Engineer: The surface this minibinder covers on its target, cystatin-9-like from Lagomorpha, is a largely nonpolar stretch of helix and the loops around it. The binder has 68 residues and lays its strands across that patch.

The target sequence is MSWRPGSWALPWALLPLLSFQFLSIHTWCSEEEREILSIQSKYPLFSAAVGFALEVFNQQMQDEYAYGLERTLQFWKEEKIFPTVFSMELRLHRTLCKKTEKDIENCPFQESPELSRTFKCFFTVNTPPWSLEFQLEKKICEEEFL

The starting design is MAKLIEEDEYGVKIYSLIAKDKDGKPFPGLLVVEGDKAVLYRPFRGIAYKVKSFSIKGDDVEAVADLQ

Predicted structure:
């Protein structure tokens, strides 16, 4: 007696190849993107606190160009104090867009040494839950020169 | 569809949803709700930008997904 495998075995061989192609596309996240996603999953309001800090910086900075977030250098949440306090150290970089333009959120940075300006800023913000508004407690910025 | 991703001890709820901007373009939104108050944020590259503050009735977060 001889046994022969059914024809449906060929479809099973193709499924791993298709799945590998989809997984390969999905697994190419940068280390920075993975860190940002981890922060967002653990501290959803932290991204909003960063947005508030950046807005304050651009409102106070005497420059016609808008600044954007180049990198989050440090962050932490202090839970023993009410209201909750977020602390952050951010690197902010001058963009090619003026503050008056729309959609400055995705504006490229100025990379020319003559035009590039970068700041390292420490912010402390609180987030009282009953108001759903951030308040600035501390802002200390220093321009970085290369 | 709104999905609850966090609720704290003060009754603040945080939802993930698909919202629309004033041009009708969809974006992934972050909705923060406390009682009858809500704030919608647009997350992008590690920043959540405030879009709108408003009042809502109870947990009617699905109606908020269509920002117009």
């Amino acid at each position: 007696m001889s046994w022969r495998p059914g024809s449906w075995a060929l479809p099973w061989a193709l499924l791993p190849l298709l799945s590998f192609q989809f997984l390969s596309i999905h697994t190419w996240c940068s280390e920075e993107e993975r860190e940002i996603l981890s922060i967002q999953s653990k501290y959803p309001l932290f991204s909003a606190a960063v947005g508030f800090a950046l807005e304050v910086f651009n409102q106070q900075m005497q420059d016609e160009y808008a600044y954007g977030l180049e990198r989050t250098l440090q962050f932490w949440k202090e839970e023993k104090i009410f209201p909750t306090v977020f602390s952050m150290e951010l690197r902010l970089h001058r963009t090619l867009c003026k503050k008056t333009e729309k959609d400055i959120e995705n504006c490229p940075f100025q990379e020319s040494p003559e035009l590039s300006r970068t700041f390292k800023c420490f912010f402390t913000v609180n987030t009282p839950p009953w108001s759903l508004e951030f308040q600035l407690e501390k802002k200390i910025c220093e321009e970085e020169f290369l | 569809m709104a999905k609850l991703i966090e609720e704290d001890e003060y009754g603040v709820k945080i939802y993930s949803l698909i919202a629309k901007d004033k041009d009708g373009k969809p974006f992934p939104g972050l909705l923060v709700v406390e009682g009858d108050k809500a704030v919608l944020y647009r997350p992008f590259r590690g920043i959540a930008y405030k879009v709108k503050s408003f009042s809502i009735k109870g947990d009617d977060v699905e109606a908020v997904a269509d920002l117009q």

Analyst: Every structure and outcome here is computed, so the effects on binding are estimates that no experiment has tested.

Engineer: Can I order E6R without worrying about losing binding?

Analyst: No, binding is predicted to drop. Binder Glu6, on the first strand, rests against target Pro44, and with arginine the complex has no reliable arrangement. The edit reverses a charge, but that proline contact does not explain the loss. The starting design remains the running best.

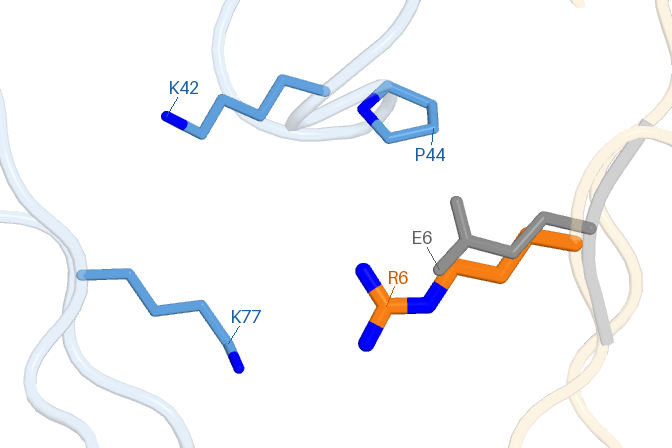
E6R is shown near target Lys42, Pro44 and Lys77, with the old side chain gray, the new one orange and target residues blue. The close-ups each come from a single predicted structure, whose polar contacts are dashed; the text goes by what most predictions agree on, which may be fewer bonds.

Engineer: In the model, does A38M tighten or loosen the complex?

Analyst: It loosens the modelled complex greatly. Binder Ala38, on the fourth strand, only grazes target Leu132, and the methionine design finds no convincing placement. There may be too little room for a long side chain, so alanine stays.

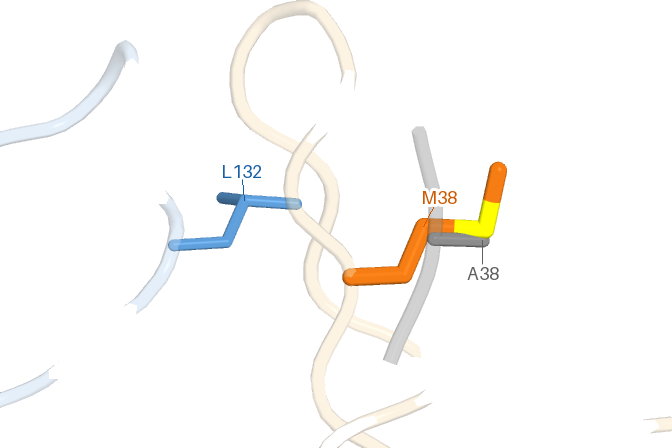
A38M is overlaid on the earlier design's pose beside target Leu132.

Engineer: Predict the outcome of I14V on complex formation.

Analyst: It is predicted to leave complex formation about the same. On the binder's second strand, either side chain meets target Pro44, and with valine, binder Ile5 also reaches that proline. The extra carbon of isoleucine seems dispensable, but with no gain, the edit is not kept.

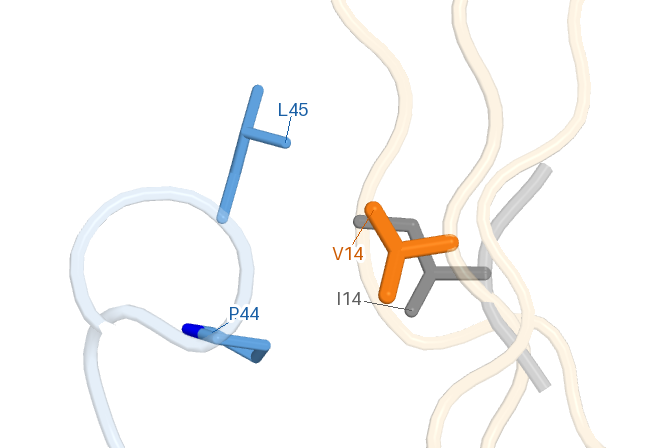
I14V is shown with target Pro44 and Leu45.

Engineer: Is Y49F likely to gain or lose affinity?

Analyst: It is predicted to lose affinity. Binder Tyr49, on the fifth strand, lies against target Glu105, whereas phenylalanine leaves the binder's placement uncertain. Only the hydroxyl is removed, which suggests that a polar tip suits this acidic neighbour. Tyrosine stays.

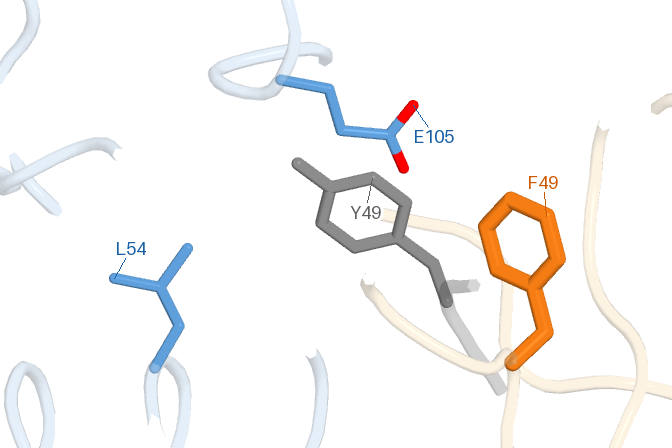
Y49F is overlaid on the earlier pose near target Leu54 and Glu105.

Engineer: Can I order G46S and expect to keep binding?

Analyst: No, predicted binding falls sharply. Binder Gly46 sits in a loop and hydrogen-bonds through its backbone to target Ser47. The serine design has no dependable fit and is dropped. The loop may need a backbone shape that glycine adopts easily, or may lie too close to the target for a side chain.

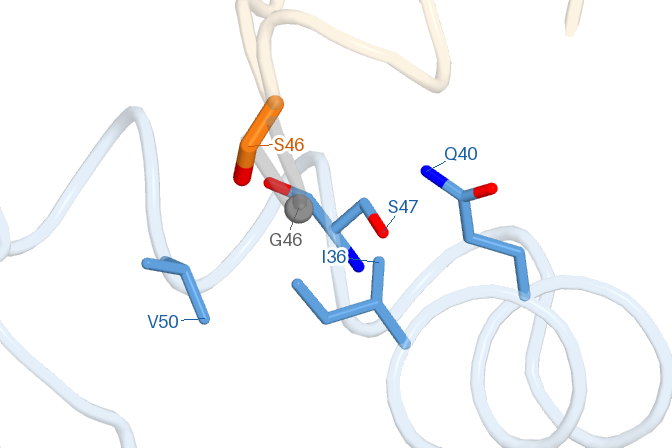
G46S is overlaid on the earlier pose among target Ile36, Gln40, Ser47 and Val50.

Engineer: Does I47V make the modelled complex tighter or looser?

Analyst: It tightens the modelled complex. Binder Ile47, on the fifth strand, touches target Leu69. Valine keeps that contact and adds target Val50, while binder Tyr49 picks up target Leu54. The shorter branched side chain may let the strand settle against these nonpolar residues. I47V becomes the running best.

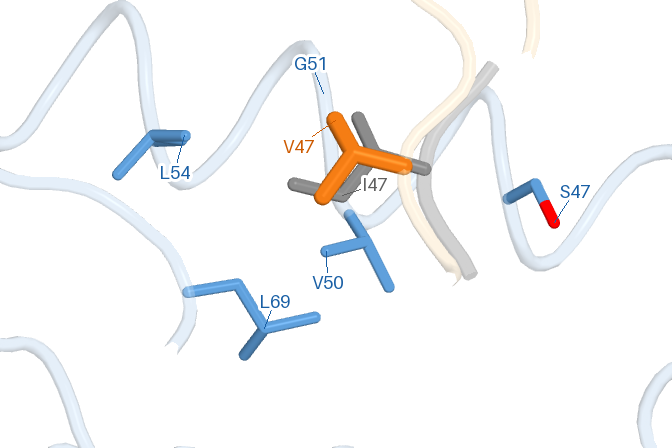
I47V is shown with target Ser47, Val50, Gly51, Leu54 and Leu69.

Engineer: What do you predict for complex formation with D8E?

Analyst: It is predicted to be essentially unaffected. Binder Asp8, on the first strand, has no lasting contact with the target, while the longer glutamate forms a salt bridge with target Lys77. Such a pair may barely repay the cost of displacing water. The edit is not carried forward.

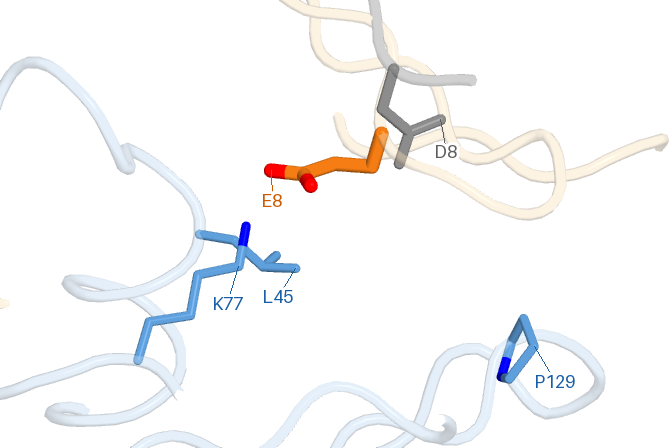
D8E is shown with target Leu45, Lys77 and Pro129.

Engineer: Assess whether A48V is likely to gain or lose affinity.

Analyst: It is expected to lose a great deal. Binder Ala48, on the fifth strand, shares a backbone hydrogen bond with target Ser47 and nestles against target Ser47 and Ala48. With valine, no trustworthy complex emerges. Its branches probably obstruct the close approach that the bond needs, so alanine stays.

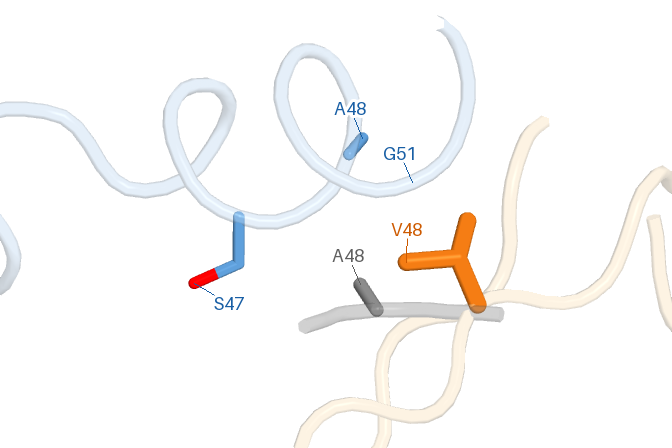
A48V is overlaid on the earlier pose against target Ser47, Ala48 and Gly51.

Engineer: Can I order P43E without giving up binding?

Analyst: Yes, binding is predicted to improve. Binder Pro43, on the fourth strand, makes no consistent target contact. Glutamate brushes target Gln40 and Ser47, although binder Tyr49 loses target Leu54. These light contacts hardly explain the gain, which might come from a polar side chain near polar neighbours or from a freer backbone. The running best is now I47V+P43E.

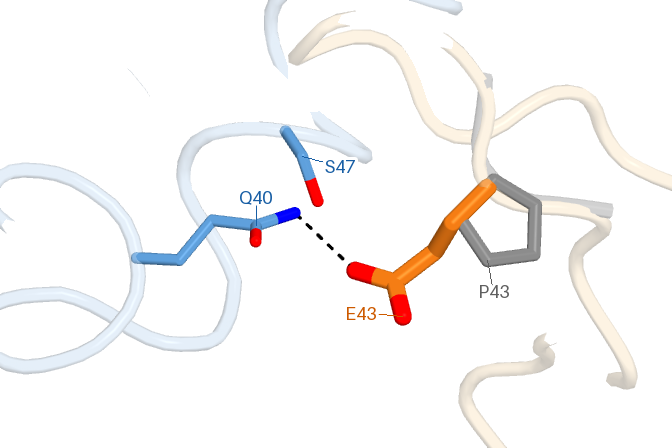
P43E is shown with target Gln40 and Ser47.

Engineer: In the model, does K37Q tighten or loosen the complex?

Analyst: Neither; the modelled complex is about as stable. Binder Lys37, on the fourth strand, hydrogen-bonds to the backbone of target Trp130. Glutamine gives up that bond and only skims target Leu132, while binder Tyr49 regains target Leu54. The bond may be worth little, or the changes may cancel. Lysine stays.

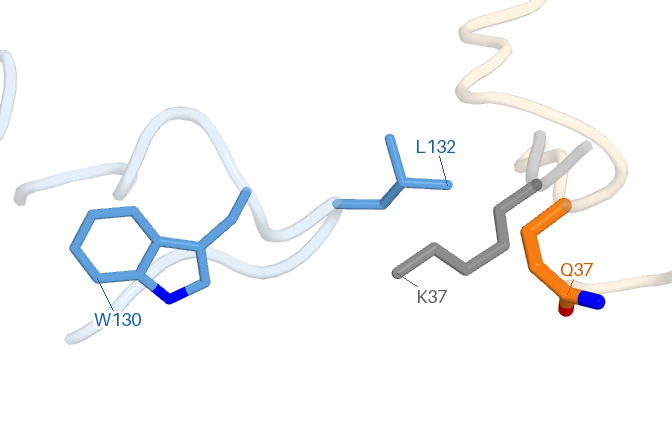
K37Q is shown with target Trp130 and Leu132.

Engineer: Predict the effect of V47I on complex formation.

Analyst: Little change is predicted. In the running best, binder Val47 touches target Val50, Leu54 and Leu69. Isoleucine retains only Leu69, and binder Val32 loses target Leu45. The contacts do not explain why this costs so little, but valine's earlier advantage may depend on the background, which now includes P43E. Valine is retained.

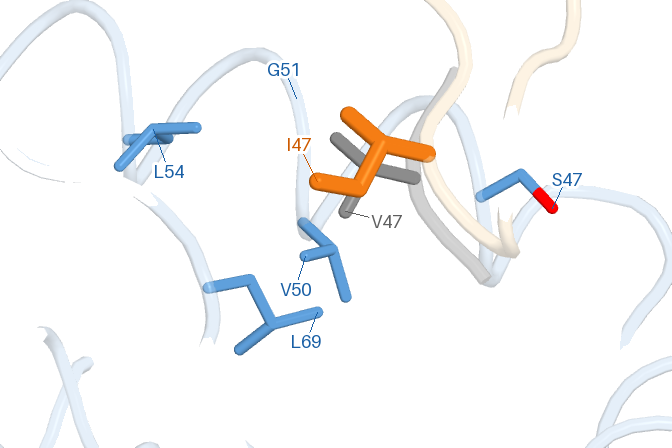
V47I is shown with target Ser47, Val50, Gly51, Leu54 and Leu69.

Engineer: Would you expect G46H to gain or lose affinity?

Analyst: A large loss is expected. Binder Gly46 now lightly touches target Ile36, Ser47 and Val50, and the histidine design cannot be placed with any certainty. Since small serine also fares badly, this loop position probably needs glycine's flexibility or its lack of a side chain. Glycine stays.

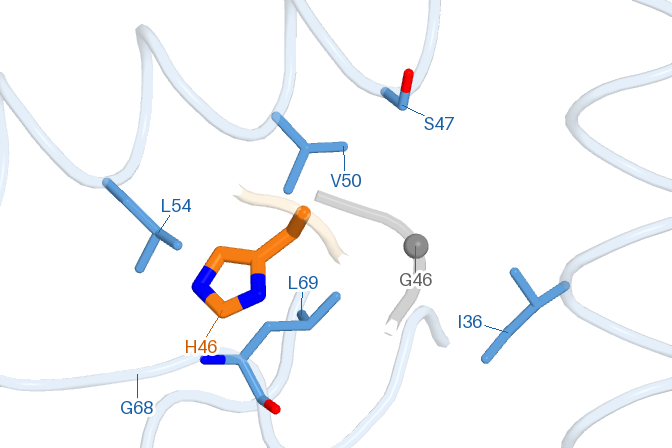
G46H is overlaid on the earlier pose near target Ile36, Ser47, Val50 and Leu69.

Engineer: Can I order Y49A without worrying about losing binding?

Analyst: No, binding is predicted to weaken. Binder Tyr49 leans on target Glu105, which alanine scarcely reaches. Binder Val47 also loses target Val50, and a new hydrogen bond from binder Glu43 to target Ser47 does not make up the difference. Taken with Y49F, this suggests that the whole tyrosine, hydroxyl included, is useful. The edit is dropped.

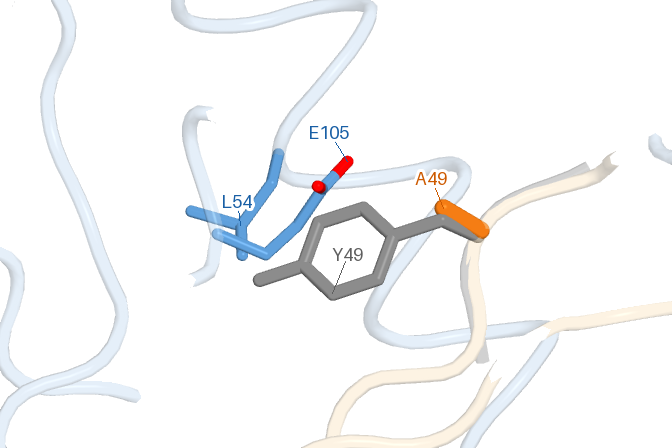
Y49A is shown with target Leu54 and Glu105.

Engineer: Does Y41E tighten or loosen the computed complex?

Analyst: It loosens the computed complex severely. Binder Tyr41, on the fourth strand, covers target Ala48 on the helix, and glutamate yields no credible binding arrangement. Trading an aromatic ring for a charge probably removes packing and puts a carboxylate against a nonpolar surface. Tyrosine stays.

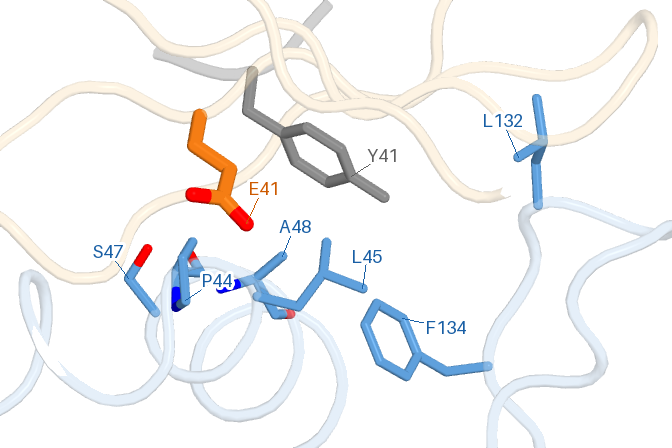
Y41E is overlaid on the earlier pose among target Pro44, Leu45, Ala48, Leu132 and Phe134.

Engineer: What is the prediction for complex formation with E34Y?

Analyst: Complex formation is predicted to be favoured. Binder Glu34, on the third strand, contacts only target Leu132, whereas tyrosine spreads across target Pro129, Trp130 and Leu132. A ring plausibly suits this hydrophobic patch better than a charge does. Although binder Phe44 loses target Glu105, E34Y joins the running best.

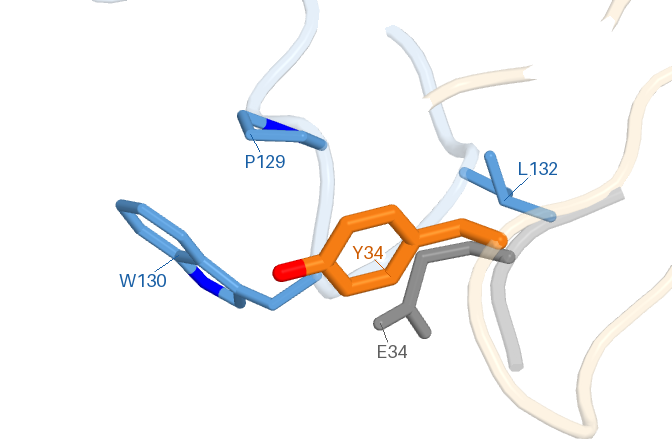
E34Y is shown with target Pro129, Trp130 and Leu132.

Engineer: On this running best, is E6R likely to gain or lose affinity?

Analyst: Likely neither; predicted affinity holds. Like the glutamate it replaces, binder Arg6 lies against target Pro44, and it adds a hydrogen bond to the backbone of target Ser41. The same edit hurts the starting design, so the accumulated edits may make the interface more tolerant, though none can be singled out. Glutamate stays.

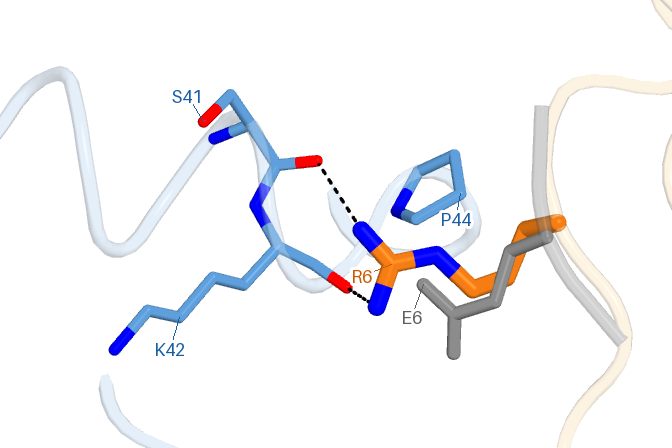
E6R is shown with target Ser41, Lys42 and Pro44.

Engineer: Can I order F54L and expect to keep binding?

Analyst: Yes, binding is expected to hold steady. Neither phenylalanine nor leucine at binder position 54, on the fifth strand, keeps in contact with the target, which probably explains the indifference. The running best is unchanged.

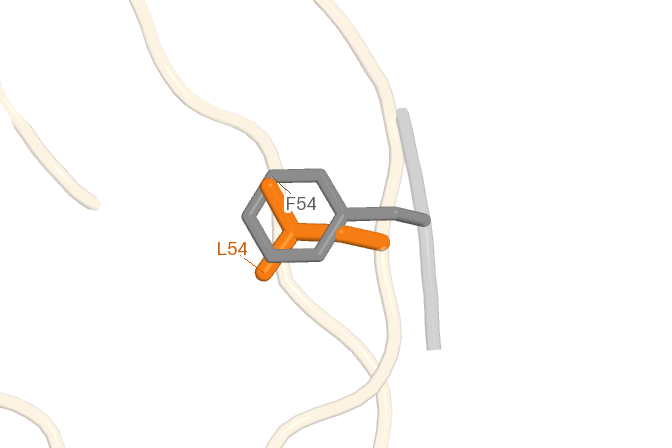
F54L is shown with no target residue close enough to be drawn.

Engineer: Which design is best overall?

Analyst: It is E34Y+P43E+I47V, which is predicted to bind far better than the start and has a confidently modelled interface.

Its sequence is MAKLIEEDEYGVKIYSLIAKDKDGKPFPGLLVVYGDKAVLYREFRGVAYKVKSFSIKGDDVEAVADLQ

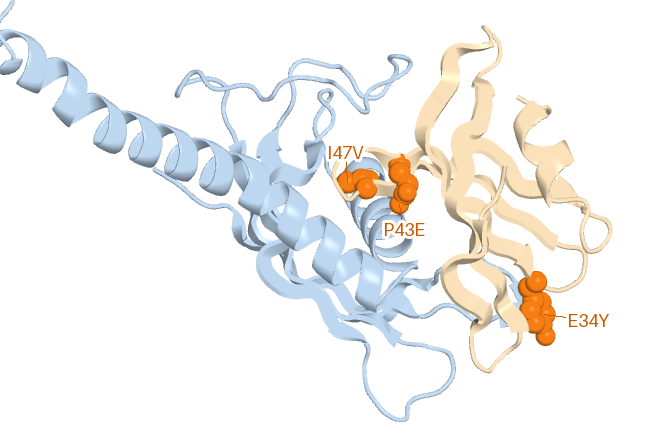
The whole final complex is shown with the target pale blue, the binder pale orange and the side chains of E34Y+P43E+I47V as orange spheres.

Engineer: What does this target want from a binder?

Analyst: The predictions favour a close fit along the target helix. That means glycine at binder position 46, alanine at 48 with its backbone bond to target Ser47, and an aromatic ring at 41 over target Ala48. Binder position 47 suits a branched nonpolar residue facing target Val50, Leu54 and Leu69, with valine ahead of isoleucine in one background and level in another.

They also favour covering the neighbouring hydrophobic surface, with binder Tyr34 across target Pro129, Trp130 and Leu132, and isoleucine or valine at binder position 14 against target Pro44. Among the polar contacts, they prefer binder Tyr49 beside target Glu105, and glutamate over proline at binder position 43, which hydrogen-bonds to target Gln40 in the final model. Binder Arg42 and Arg45 form salt bridges with target Glu105 and Glu32 respectively, but no edit tests their worth.

The predictions argue against larger side chains at binder positions 38, 46 and 48, an acid at 41, and trimming Tyr49. They also caution against counting on an extra salt bridge or hydrogen bond, since either can appear without improving predicted binding.